The starting design is an antibody Fv that sits across an acidic helix and a neighbouring strand of its target, a NIF system FeS cluster assembly NifU C-terminal domain-containing protein from Thermoplasmata. All structures and binding outcomes here are computed predictions, not measurements.

Target: MIKRIVEEFNKYRSPEAVTKLVSFDGNSIVVEFMGCFCHTCGVYDYVDDFRIMLEDAGIKTVVEKIKEVDNGLSAVFVVK

Starting design: VH: EVQLVESGGGLVQPGGSLRLSCAASEFTFSNYRTSWVRQAPGKGLEWVSVITRRGRTYYADSVKGRFTISRDNSKNTLYLQMNSLRAEDTGVYYCAREQKFYLAYWGQGTLVTVSS VL: DIQMTQSPSSLSASVGDRVTITCQASQDVSFFFNWYQQKPGKAPKLLIFDTSKLQTGVPSRFSASGSGTDFTFTISSLQPEDIATYYCHQLGLLRETFGQGTRLEIK

Numbering is sequential along each chain, with H: and L: marking the binder's heavy and light chains; target residues have no prefix. H:Arg33, H:Arg53, H:Arg54 and H:Arg56 gather around Asp45, Asp48 and Asp49 on the helix. Beside these acids, Tyr44 is surrounded by H:Arg33, H:Phe101, L:Phe32, L:Leu91 and L:Leu93. CDR-L1 follows the strand, where L:Ser30 pairs backbone to backbone with Ile66. Each variant is made from the incumbent, the best design so far.

The H:T52D, L:L91M variant is predicted to bind about as tightly as the incumbent, and neither edit is kept. Where the CDR-H2 threonine grazes Asp45, aspartate packs against it but brings negative charge near both Asp45 and Asp48. The methionine retains leucine's backbone hydrogen bond to Tyr44, though not its packing.

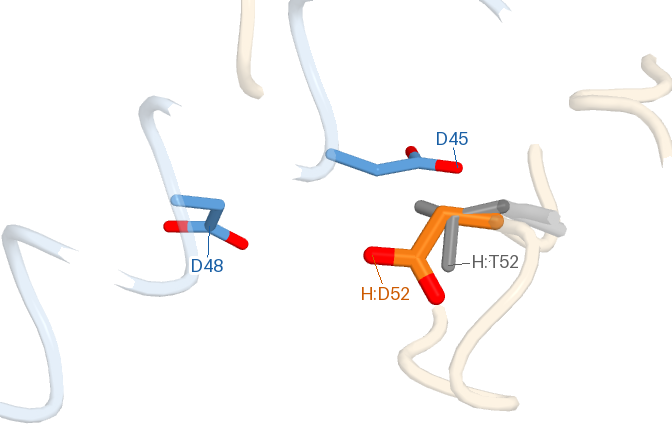
H:T52D beside Asp45 and Asp48, with the old side chain gray, the new one orange and target residues blue. Here and below, any dashes link polar atoms that lie close in one sampled model; the discussion ignores those that don't recur across predictions.

With H:F101Y and L:L91D, predicted affinity worsens sharply. Both original side chains lie against Tyr44, and the phenylalanine also touches Val43 and Leu73. The variant has no reliable pose, but adding a hydroxyl and a charge to this hydrophobic cluster plausibly costs too much in desolvation.

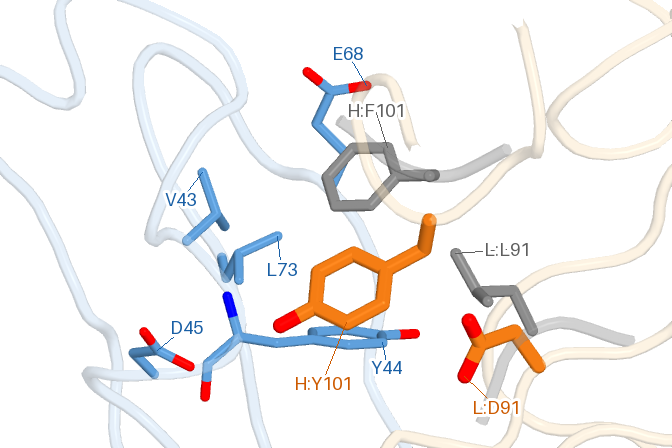
H:F101Y and L:L91D laid onto the earlier design's pose, with Val43, Tyr44, Asp45, Glu68 and Leu73.

For the binder carrying H:R33G, H:R54A and L:S30A, modelled association is strongly disfavored relative to the incumbent. No dependable placement emerges. The edits remove the side chains that form salt bridges to Asp45 and Asp49 and a hydrogen bond to the Glu64 backbone, and any of these losses could contribute.

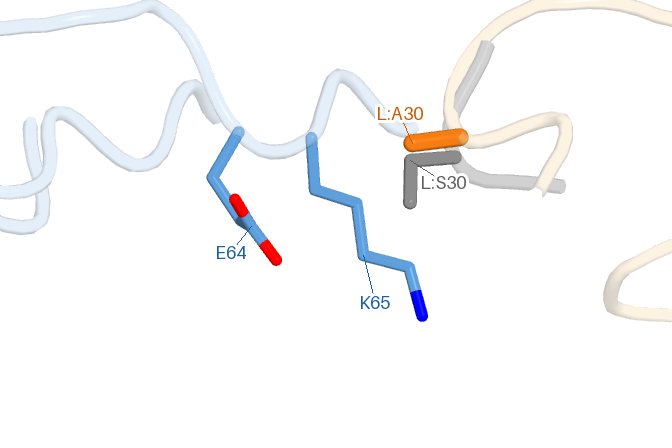
L:S30A beside Glu64 and Lys65.

The predicted grip of the H:R53N, H:R56W variant loosens greatly. In the incumbent, H:Arg53 reaches Glu16 and Tyr46, while H:Arg56 pairs with both Asp48 and Asp49. Neutral replacements cannot form salt bridges, which may be why the variant finds no convincing pose.

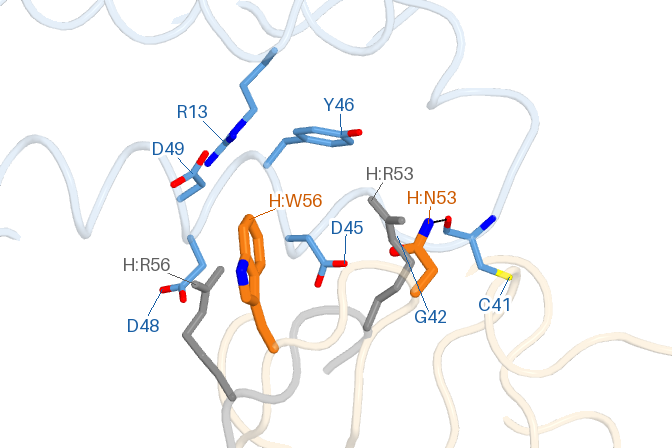
H:R53N and H:R56W with target residues including Asp45, Tyr46, Asp48 and Asp49.

The H:R54S, L:S30P, L:R95T variant is expected to bind far less tightly than the incumbent. Its placement is uncertain. Serine gives up a salt bridge to Asp49, and proline, lacking an amide hydrogen, could disrupt backbone pairing with Ile66. L:Arg95 has no consistent target contact to lose.

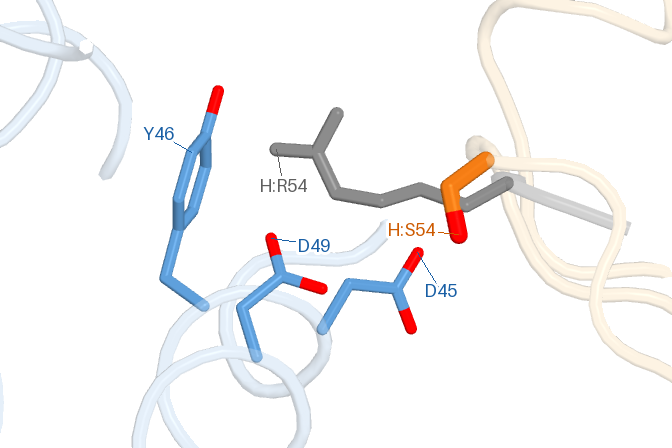
H:R54S near Asp45, Tyr46 and Asp49.

After H:R54N and L:L94D, computed affinity is roughly maintained, so the starting design stays. Asparagine trades the Asp49 salt bridge for a hydrogen bond and removes a positive charge near Arg13. L:Asp94 loses leucine's faint contact with Asp48 and Arg51. H:Arg54 therefore looks replaceable, at least in this combination.

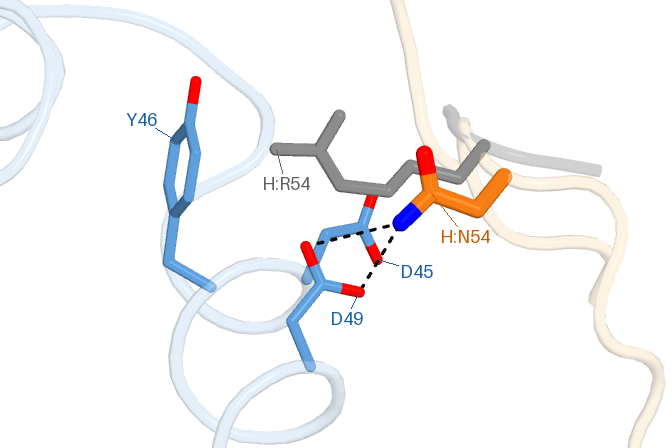
H:R54N near Asp45, Tyr46 and Asp49.

With H:R33V, H:R54Y and L:G92L, association is predicted to be heavily disfavored. Valine cannot reproduce the H:Arg33 salt bridge to Asp45, and leucine adds bulk where glycine just brushes Tyr44. The tyrosine also forfeits a salt bridge to Asp49. Without a trustworthy pose, all three remain suspects.

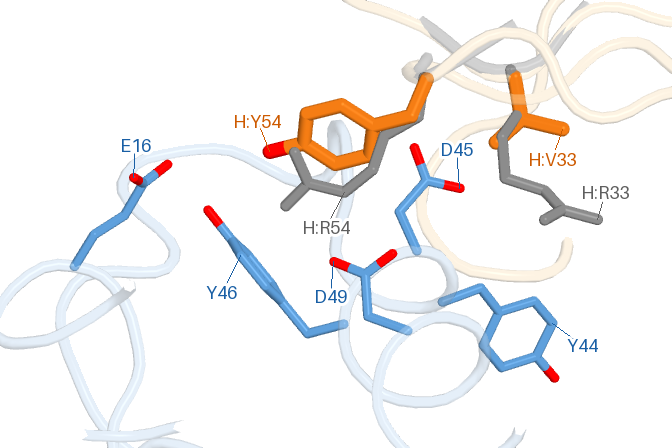
H:R54Y and H:R33V laid onto the earlier design's pose, with Glu16, Tyr44, Asp45, Tyr46 and Asp49.

The modelled grip of the L:F32P, L:D50L, L:L91M variant tightens, and it becomes the incumbent. Proline keeps phenylalanine's contacts with Tyr44 and Ile66 but leaves Lys67 and Glu68. L:Leu50 packs against Glu68, where aspartate puts two negative charges together, and methionine preserves both the packing and the backbone bond to Tyr44. Relief of repulsion is an attractive explanation, though no variant isolates it.

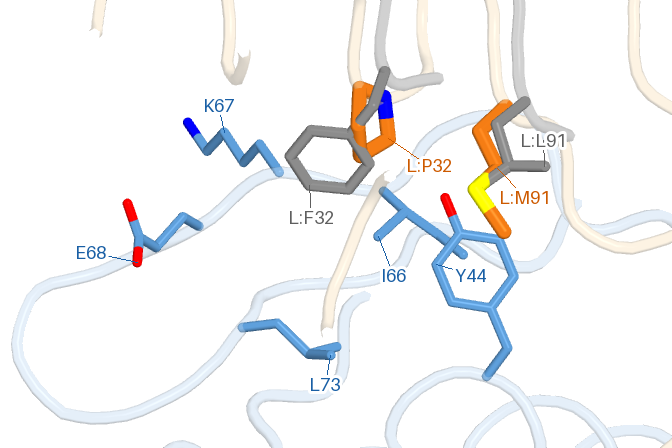
L:F32P and L:L91M with Tyr44, Ile66, Lys67, Glu68 and Leu73.

Adding H:A104G and L:L94H gives a complex predicted to be tighter than the incumbent's, and both edits carry forward. Where leucine only skims Asp48 and Arg51, histidine rests against both and hydrogen-bonds to Asp48, so a polar ring seems suited to this charged patch. H:104 has no steady target contact before or after, although glycine might act through the shape of CDR-H3.

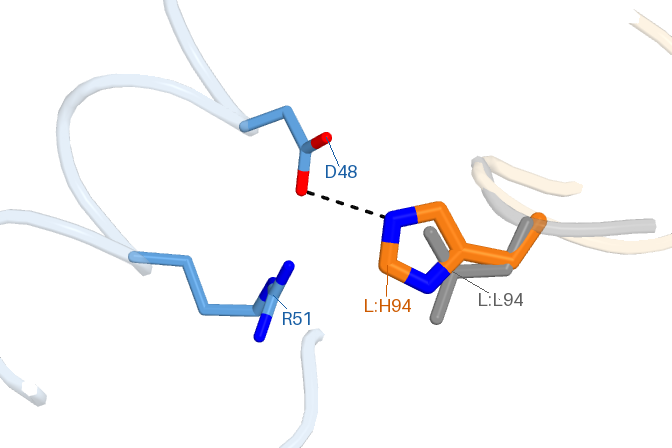
L:L94H beside Asp48 and Arg51.

With H:T52L, L:S30Y and L:L93E, computed affinity falls steeply. L:Leu93 normally lies among Tyr44, Asp48, Val63 and Ile66, so glutamate would put a charge in a largely nonpolar site next to another acid. The other edits add bulk near Asp45 and Lys65. The pose is unresolved, leaving these explanations tentative.

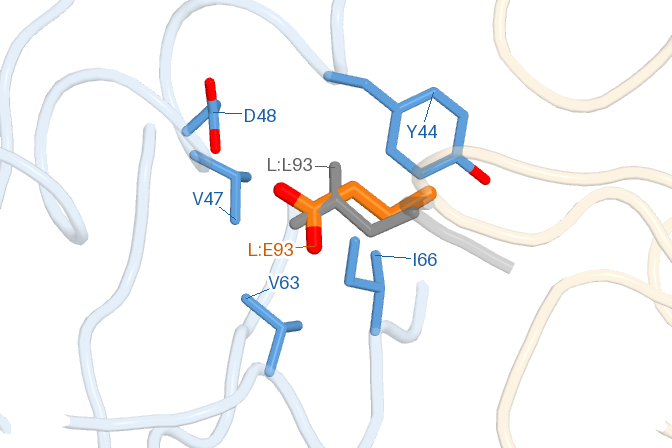
L:L93E among Tyr44, Val47, Asp48, Val63 and Ile66.

For the binder carrying H:R33N, H:R53K and H:R56L, predicted association is much less favorable. H:Asn33 hydrogen-bonds to Asp45 instead of packing against Tyr44, and H:Lys53 touches Asp45 without the salt bridge that arginine makes in the incumbent. H:Leu56 loses the bridges to Asp48 and Asp49, while H:Tyr58 loses its hydrogen bond to Asp48. The acidic helix appears to be left short of partners.

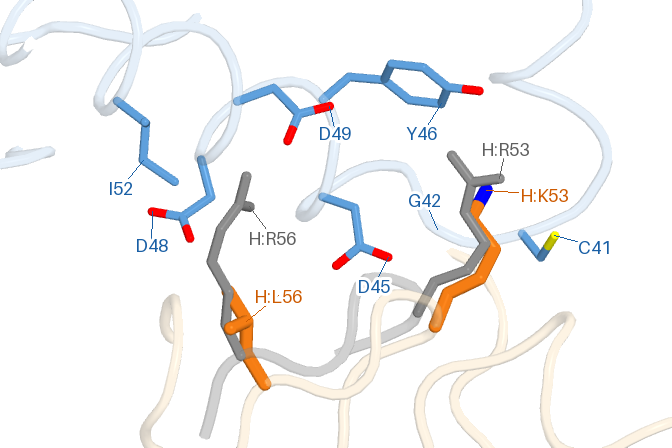
H:R53K and H:R56L with target residues including Asp45, Asp48, Asp49 and Ile52.

The grip of the L:S30I, L:L50V variant is expected to loosen greatly, and its position is poorly defined. Isoleucine may be awkward where serine nestles against Lys65 and pairs with Ile66, and valine may be too short to reach Glu68 as leucine does.

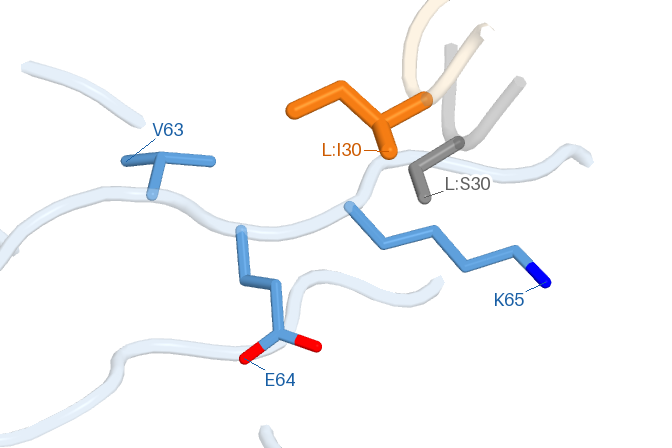
L:S30I beside Val63, Glu64 and Lys65.

The H:E98M, L:P32V, L:H94K variant is modelled as binding far less tightly than the incumbent. Lysine replaces histidine's bond to Asp48 with a positive charge near Arg51, and valine loses proline's contact with Ile66. H:Glu98 only grazes Thr40, whereas methionine reaches Tyr44; meanwhile H:Phe101 comes away from Tyr44 and Glu68. Both repulsion and disturbed packing could be responsible.

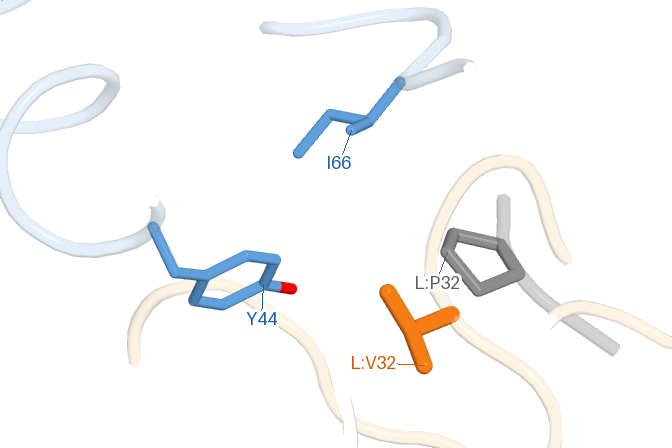
L:P32V beside Tyr44 and Ile66.

With H:T52D and L:S30N, predicted affinity improves, giving a new incumbent. Asparagine keeps serine's contacts with Lys65 and Ile66. H:Asp52 again presses against Asp45 despite the like charges, while H:Arg56 gains a hydrogen bond to the Asp45 backbone and H:Arg54 loses its packing against Asp49. The aspartate might help arrange nearby arginines, but the contacts do not clearly explain the gain.

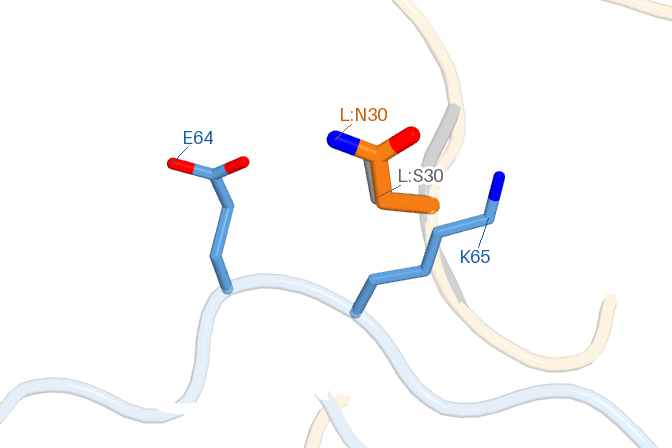
L:S30N beside Glu64 and Lys65.

For the binder carrying L:P32I and L:L50R, computed association is strongly disfavored. Isoleucine makes a backbone hydrogen bond to Tyr44 but loses proline's packing against Tyr44 and Ile66. Arginine adds a salt bridge to Glu68 just as L:Lys53 loses its own, so the variant seems merely to exchange ion pairs while sacrificing packing.

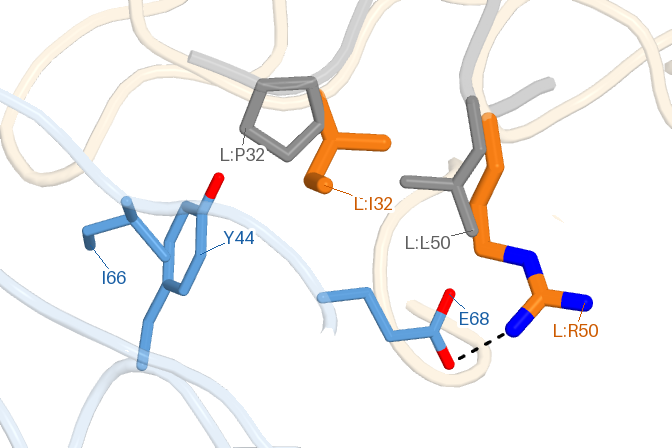
L:P32I and L:L50R with Tyr44, Ile66 and Glu68.

The best design overall carries H:T52D, H:A104G, L:S30N, L:F32P, L:D50L, L:L91M and L:L94H. It is predicted to bind far better than the start, with a confidently modelled interface.

Final design: VH: EVQLVESGGGLVQPGGSLRLSCAASEFTFSNYRTSWVRQAPGKGLEWVSVIDRRGRTYYADSVKGRFTISRDNSKNTLYLQMNSLRAEDTGVYYCAREQKFYLGYWGQGTLVTVSS VL: DIQMTQSPSSLSASVGDRVTITCQASQDVNFPFNWYQQKPGKAPKLLIFLTSKLQTGVPSRFSASGSGTDFTFTISSLQPEDIATYYCHQMGLHRETFGQGTRLEIK

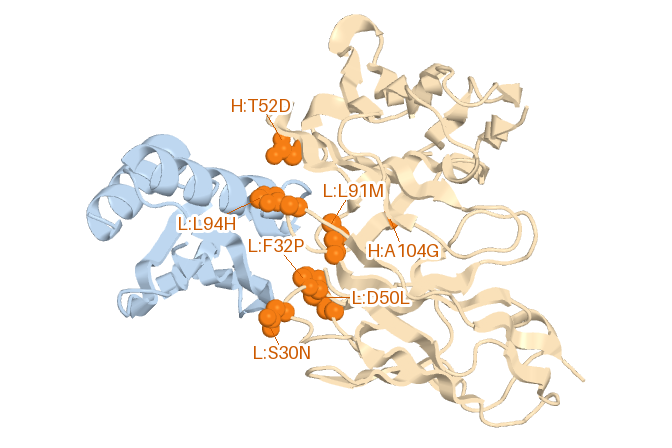
The whole final complex, with the target pale blue, the binder pale orange and side chains that differ from the start as orange spheres.

The predictions favor a binder that meets the acidic helix with arginines at H:33, H:53 and H:56, supported by hydrogen bonds to Asp48 from H:Tyr58 and L:His94. More positive charge is not the whole story, since H:54 tolerates asparagine and H:52 accommodates aspartate. Around Tyr44 they favor nonpolar side chains: phenylalanine at H:101, methionine or leucine at L:91, and leucine at L:93. Along the strand they favor serine or asparagine at L:30 with its backbone paired to Ile66, phenylalanine at L:31, proline at L:32, and leucine at L:50 against Glu68, whose charge L:Lys53 already meets.

They argue against stripping the arginine cluster, putting acids at L:91 or L:93, placing lysine beside Arg51, or using beta-branched residues at L:30, L:32 or L:50. Because every variant combines edits, each of these single-position preferences remains an inference.